# Design review: a minibinder for an allophanate hydrolase C-terminal domain-containing protein

The target is an allophanate hydrolase C-terminal domain-containing protein from Pseudonocardiales.

Target sequence: MLTGGFAVVAAHRRGQPLHHELLALGARFRAVRVTAPEYRLLALDGDVPRGGLLRVGAGGAAIEVEVFDLPAAAPAGLVLPAPLARGRVLLDDGDPVAGIVCTTATPGARDVTEHGSWPAYLAAR

Starting binder sequence: SNNVKYNGRPVTRAEGEALIREIYLRFQRAEHAEAGITDYDEEAEFQRFFDRVWEREVALAEAEARQ

Modelled complex:
Amino acid sequence: MLTGGFAVVAAHRRGQPLHHELLALGARFRAVRVTAPEYRLLALDGDVPRGGLLRVGAGGAAIEVEVFDLPAAAPAGLVLPAPLARGRVLLDDGDPVAGIVCTTATPGARDVTEHGSWPAYLAAR
Amino acid sequence: SNNVKYNGRPVTRAEGEALIREIYLRFQRAEHAEAGITDYDEEAEFQRFFDRVWEREVALAEAEARQ
């Protein structure tokens, strides 16, 4: 089955420090989308600022993501450090797509959900 | 270089190649091994792939600049 898309929220977005990892795997930009209002956006410490989408349900917000077309096997080529992993992202129309998610809240992670998107957060900090 | 940027900084074609080469090759080797393919020109495959990626990135950057 061909993929229904691959969603990224932060460092893998176009113009961000890790976007080349998607390009190396054959990614093609599809669209800017928004998640269901069930997510928190986390800023993770590190040499390369990474962001995490954490699904919380109630108390979450809609977060802007970019969706890419990738070859079906390509996501397995991504090396993702904890707490990031491949998972499913629920979009605002109820459509689940593959993507990079945060599997748990990490101590010291900064909740930056109020900005609505990673670029907005970067512009404000 | 063209208008292609990584992390807000312009990158040359050579810099772009350096950023993606290792990741592409790791993935390609794994794909070929899984398929049982051992007789291929790794560098030729990478260069054809990267030419297409770079051309697409340049086109996207030029389109964004025109708005």

All structures and binding effects described here are computed predictions, and none is a measurement.

## Contacts along the two binder helices

Against the target, the R26V mutant is predicted to perform worse than the starting design, which serves as the baseline. Binder R26, on helix 1, hydrogen bonds to the backbone of target G77. Valine has neither the reach nor a side-chain donor for that bond, which may be why the mutant has no reliable bound position.

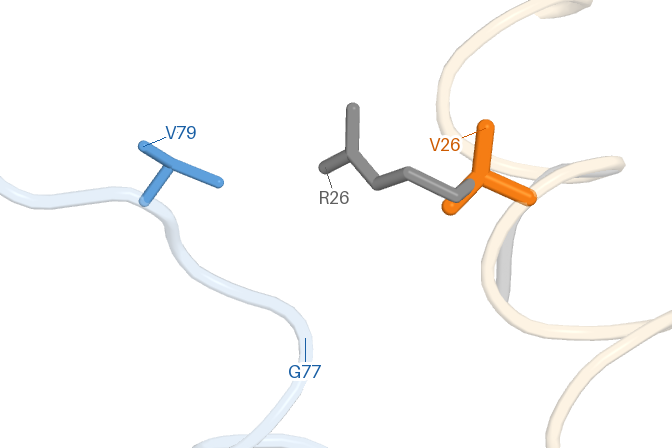
R26V laid onto the baseline pose, with the old side chain in gray, the new one in orange and target G77 and V79 in blue. These views use one predicted model apiece and draw its polar contacts as dashes; only those that persist from model to model count as bonds in the text.

V53L likely makes the binder looser than the baseline, according to the prediction. Binder V53 sits on helix 2 and rests against target L23. With leucine there, the model cannot place the binder with certainty. Both side chains are hydrophobic, so leucine's greater length or different branching is the probable difficulty.

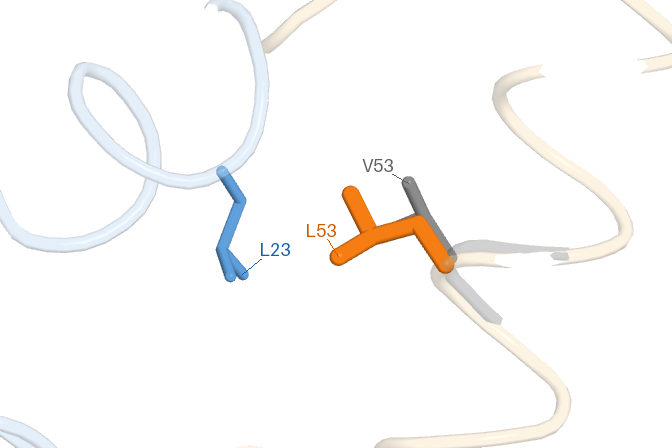
V53L overlaid on the baseline pose, beside target L23.

The computed ranking places I20V about level with the baseline, and the swap is not kept. On helix 1, binder I20 touches target H20 and A24. Valine keeps only A24, and binder Y6 also loses its contact with target H20. The position seems to tolerate a smaller hydrophobic side chain that still meets the alanine.

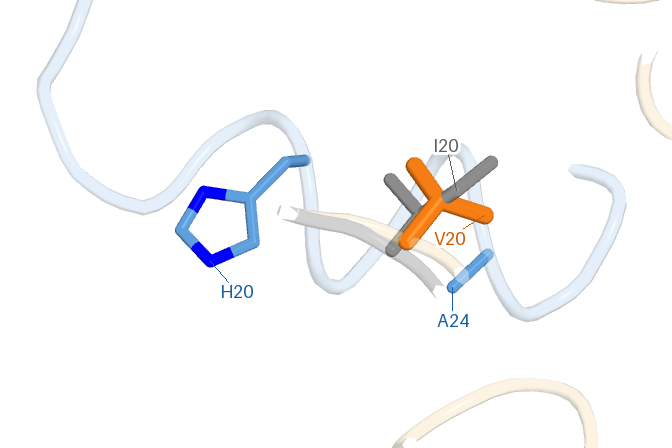
I20V with target H20 and A24.

## The target-facing side of helix 1

The F27R mutant's predicted grip on the target is looser than the baseline's. Binder F27 lies against target L25, A73 and A74, a nonpolar patch formed by helical residues far apart in sequence. The arginine form has no dependable docking arrangement, plausibly because it brings a flexible, charged group to a surface suited to a flat hydrophobic ring.

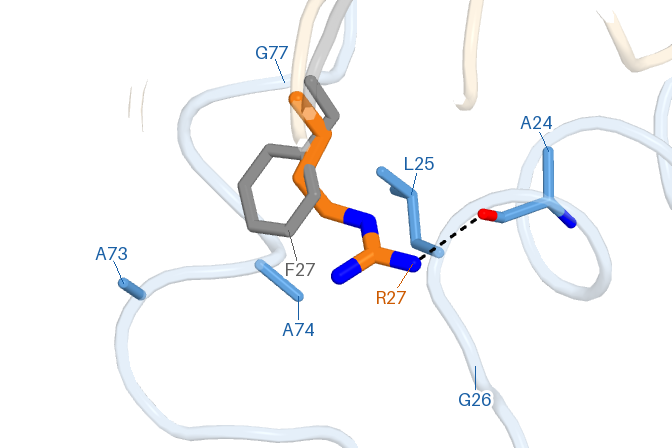
F27R among target A24, L25, G26, A73, A74 and G77.

F27I weakens predicted affinity for the target. Isoleucine preserves the hydrophobic character of binder F27, yet the binding mode becomes uncertain. This suggests that being nonpolar is not enough: a shorter side chain that branches near the backbone may fail to span from target L25 to A73 and A74.

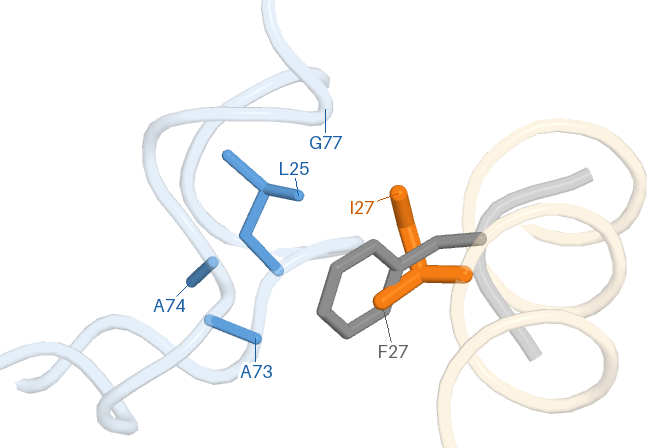
F27I with target L25, A73, A74 and G77.

Against the target, the L19H form is expected to perform worse than the baseline. Binder L19 packs against target H20, and the mutant yields no trustworthy complex in which to trace new contacts. A histidine ring on the target can offer a packing surface to an aliphatic partner, and leucine probably uses that surface better than a more polar histidine does.

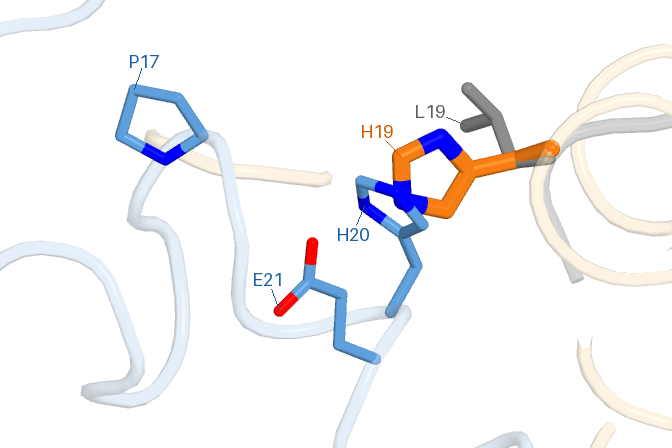
L19H placed on the baseline pose, near target P17, H20 and E21.

I23V is predicted to make the binder looser than the baseline. Binder I23 reaches target E21, A24 and L25, neighbors on one face of a helix. Valine has the same branching but is a carbon shorter, and the mutant's placement is unresolved. Sensitivity to so small a trim suggests that isoleucine fills this space closely.

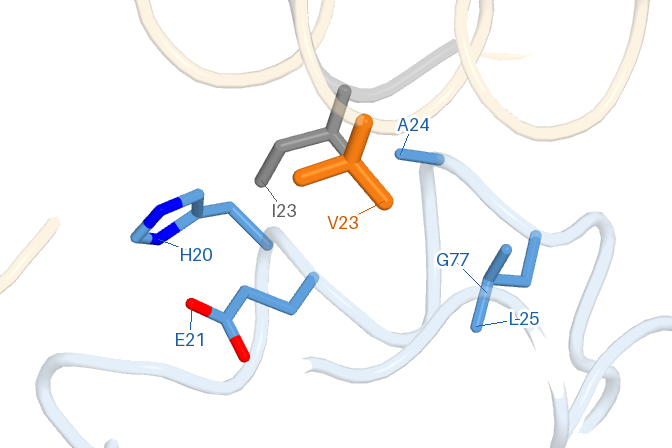
I23V with target H20, E21, A24, L25 and G77.

## The target-facing side of helix 2

Modelling of F49I against the target places it below the baseline, which is still the starting design. The ring of binder F49 covers target A24 and G26, whereas the isoleucine form has no well-defined fit. Alanine and glycine leave the target backbone relatively exposed, and a broad ring may lie on such a surface better than a branched chain.

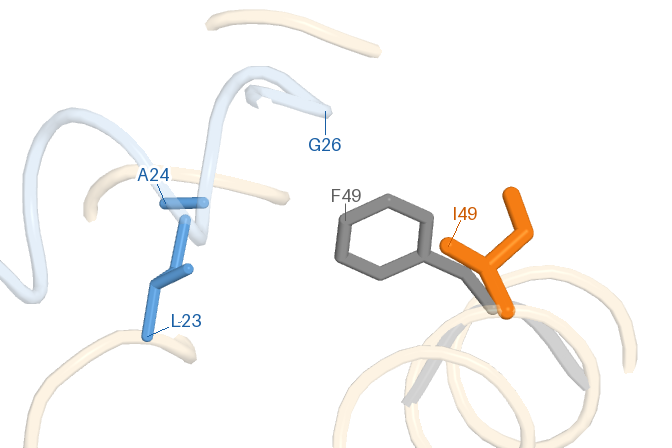
F49I superposed on the baseline pose, with target L23, A24 and G26.

The F49M mutant's modelled grip is looser than the baseline's. Methionine is long and flexible and can sometimes stand in for phenylalanine, but here no convincing bound arrangement emerges. The contact with target A24 and G26 may depend on a rigid, flat face as well as on reach.

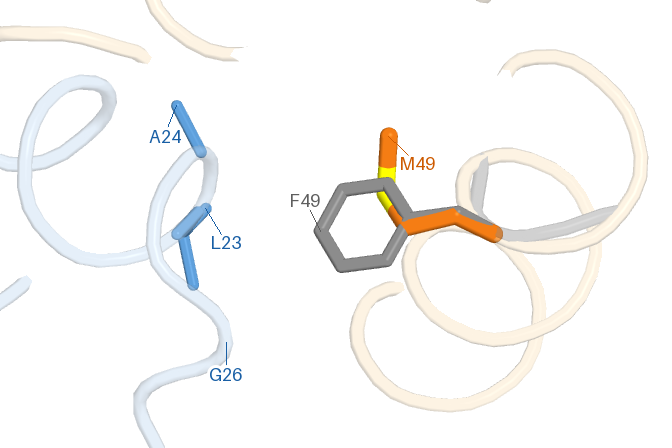
F49M laid onto the baseline pose, beside target L23, A24 and G26.

E57D lowers the expected affinity for the target. Although charged, binder E57 makes a packing contact with the nonpolar target L23. Aspartate keeps the charge and drops a methylene group, and the binder's position becomes doubtful. The likely lesson is that glutamate contributes here through its length and the hydrocarbon part of its side chain.

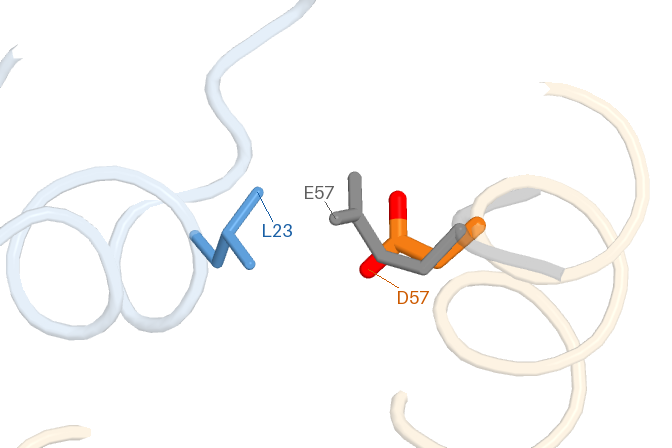
E57D overlaid on the baseline pose, next to target L23.

## Around target A24, L25 and G26

Against the target, the F27M form performs worse than the baseline in the prediction. The packing of binder F27 against target L25, A73 and A74 gives way to a complex that cannot be modelled reliably. Methionine avoids both arginine's charge and isoleucine's branching, so loss of the ring looks like the shared problem.

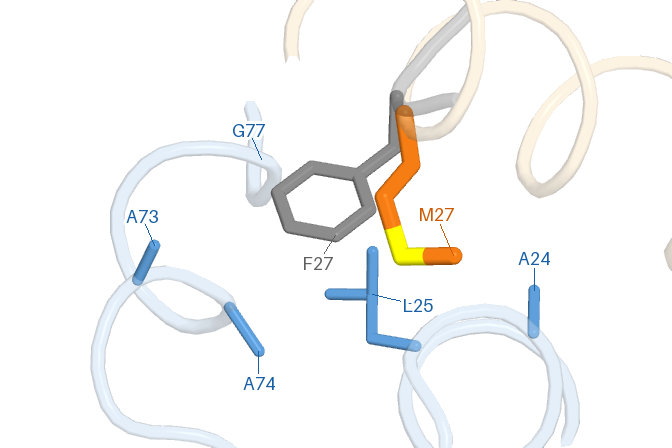
F27M placed on the baseline pose, with target A24, L25, A73, A74 and G77.

I23N likely gives a looser binder than the baseline, as modelled. Asparagine puts a polar amide where binder I23 nestles against target E21, A24 and L25, and no clear docking results. Burying an amide without hydrogen-bond partners is generally costly. Together with I23V, this points to a need for both nonpolar character and sufficient bulk.

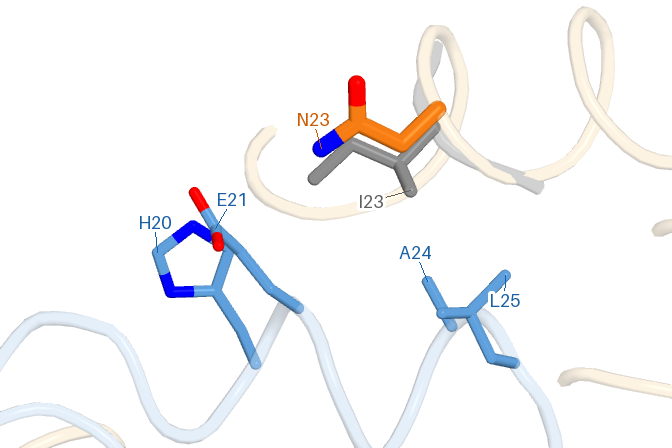
I23N superposed on the baseline pose, with target H20, E21, A24 and L25.

The computed ranking puts F49L below the baseline. Leucine branches at the same carbon as phenylalanine but lacks the flat face that covers target A24 and G26, and its binding geometry remains unsettled. With isoleucine and methionine also falling short, ring shape appears to matter at binder position 49.

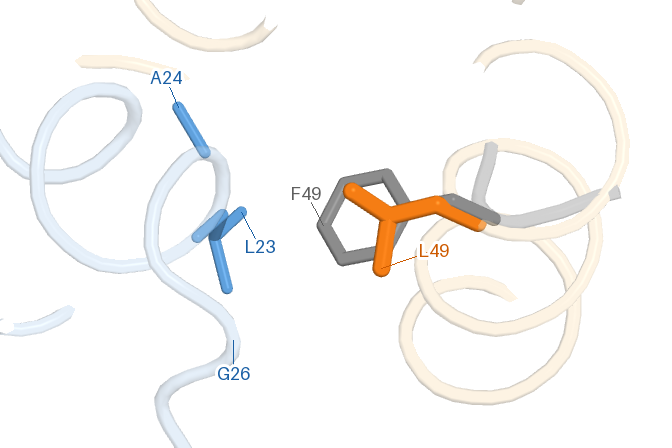
F49L laid onto the baseline pose, near target L23, A24 and G26.

The F27L mutant's hold on the target is predicted to be looser than the baseline's. No credible set of contacts replaces those of binder F27 with target L25, A73 and A74. Leucine, like isoleucine and methionine, probably offers this patch too little surface. The starting design remains the baseline.

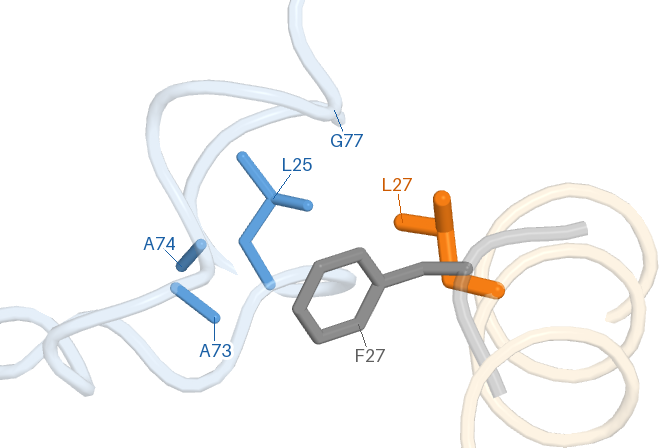
F27L with target L25, A73, A74 and G77.

## The periphery and the binder loop

R52E greatly improves predicted affinity for the target and is carried into the new baseline. Neither arginine nor glutamate at this helix 2 position has a steady target contact, and the backbone hydrogen bond between binder N7 and target G15 is lost, so the contacts do not explain the gain.

Electrostatics is one possibility. Binder R56, a helical turn away, lies close to the like-charged target R28. Turning a nearby positive charge into a negative one could ease that repulsion, or steady the helix by pairing with binder R56.

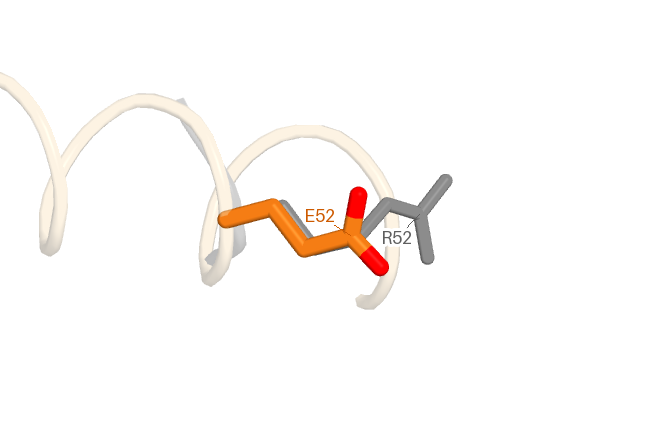
R52E, with no target residue close enough to be drawn.

Against the target, the N7D form is predicted to perform on a par with the R52E baseline, and it is not carried forward. Binder N7, in a loop, rests on target P17, and aspartate does the same. The two side chains are similar in shape, and this contact seems largely indifferent to the added charge.

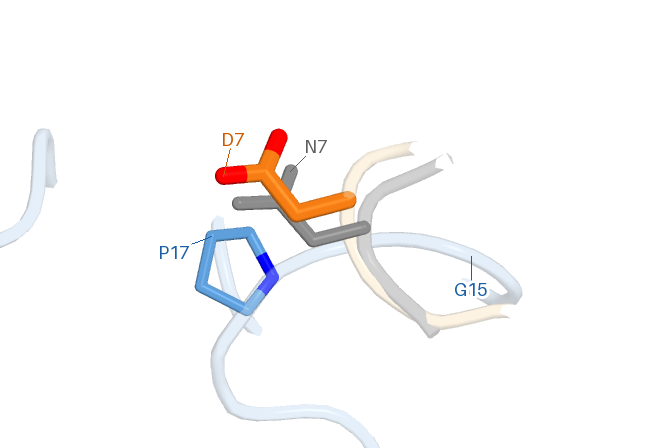
N7D with target G15 and P17.

E22P is predicted to make the binder tighter, and it joins R52E in the baseline. This helix 1 position has no persistent target contact before or after the swap. Elsewhere, binder N7 regains its backbone hydrogen bond to target G15, while binder Y6 and I20 stop packing against target H20.

These shifts do not clearly account for the result. Proline lacks a backbone amide hydrogen and often bends a helix, so it might adjust how helix 1 meets the target. Removal of the negative charge could also play a part.

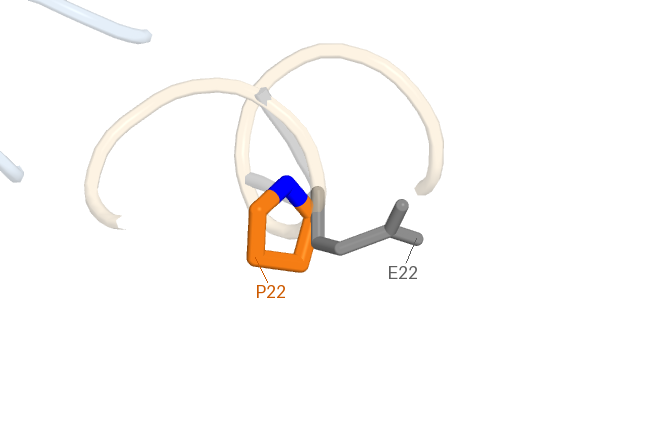
E22P, with no target residue near enough to appear.

## Around target H20 and L23

Modelling of Y6F against the target places it above the baseline, which now becomes Y6F+E22P+R52E. Before the swap, binder loop residue Y6 only grazes target G15, H20 and L23. Phenylalanine packs against both target H20 and L23, perhaps because a ring without a hydroxyl can settle in without burying a polar group.

Other contacts move too. Binder N7 picks up target Q16 and loses its backbone bond to target G15, and binder V53 comes away from target L23.

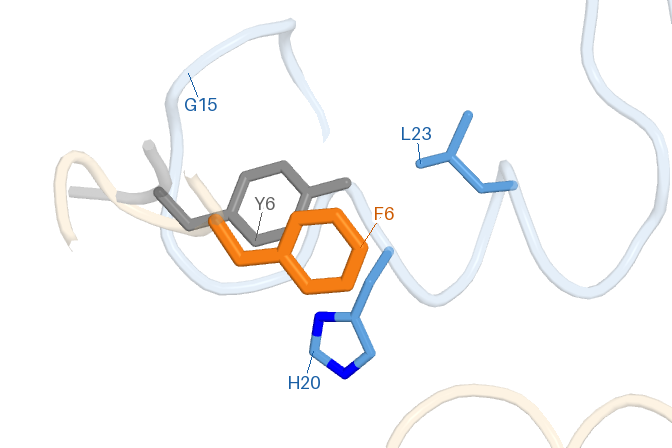
Y6F with target G15, H20 and L23.

The I20Q mutant's predicted grip is far looser than the baseline's, and the swap is dropped. In this baseline, binder I20 sits against target L23 and A24, whereas the glutamine form cannot be docked with any assurance. Valine is tolerated here in the starting design, so polarity against these nonpolar residues is a plausible cause, although the two swaps are made in different backgrounds.

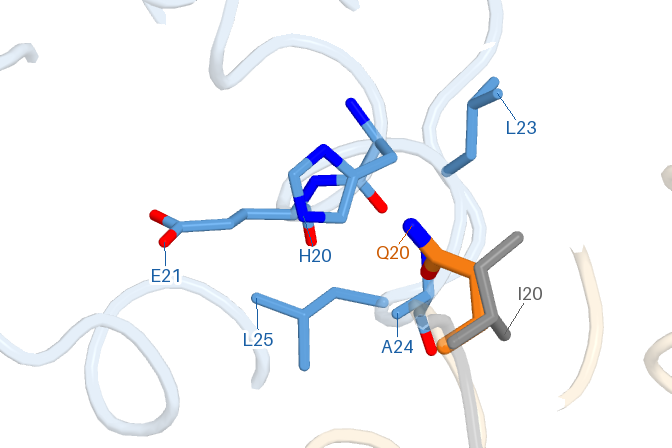
I20Q overlaid on the baseline pose, with target H20, E21, L23, A24 and L25.

## The interface as a whole

The best design of the series is Y6F+E22P+R52E. It ranks far above the starting design in predicted binding, and its interface is modelled with confidence.

Final binder sequence: SNNVKFNGRPVTRAEGEALIRPIYLRFQRAEHAEAGITDYDEEAEFQRFFDEVWEREVALAEAEARQ

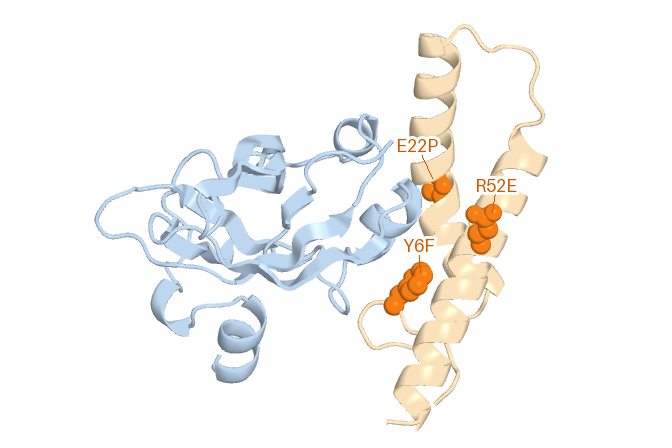
The whole final complex, with the target in pale blue, the binder in pale orange and the side chains changed by Y6F+E22P+R52E as orange spheres.

The predictions favor a closely fitted, mostly nonpolar surface over the target stretch from H20 to G26, extending to target A73, A74 and G77. On binder helix 1, that means leucine at 19 against target H20, a branched hydrophobic residue at 20 against target L23 and A24, and isoleucine at 23 against target E21, A24 and L25. Phenylalanine is preferred over every alternative tried at binder position 27, where it spans target L25, A73, A74 and G77, at position 49, where it covers target A24 and G26, and at position 6, where it meets target H20 and L23.

Around this core, the predictions favor glutamate over aspartate at binder position 57, glutamate over arginine at 52 and proline over glutamate at 22, the latter two without steady target contact. Binder position 7 accepts asparagine or aspartate. Binder R26 and V53 are worth retaining, since the swap tried at each lowers predicted binding in the starting design, though neither keeps a steady target contact in the final one. The changes to avoid are polar side chains at binder positions 19, 20 and 23, shorter ones at 23 and 57, and loss of the ring at 27 or 49.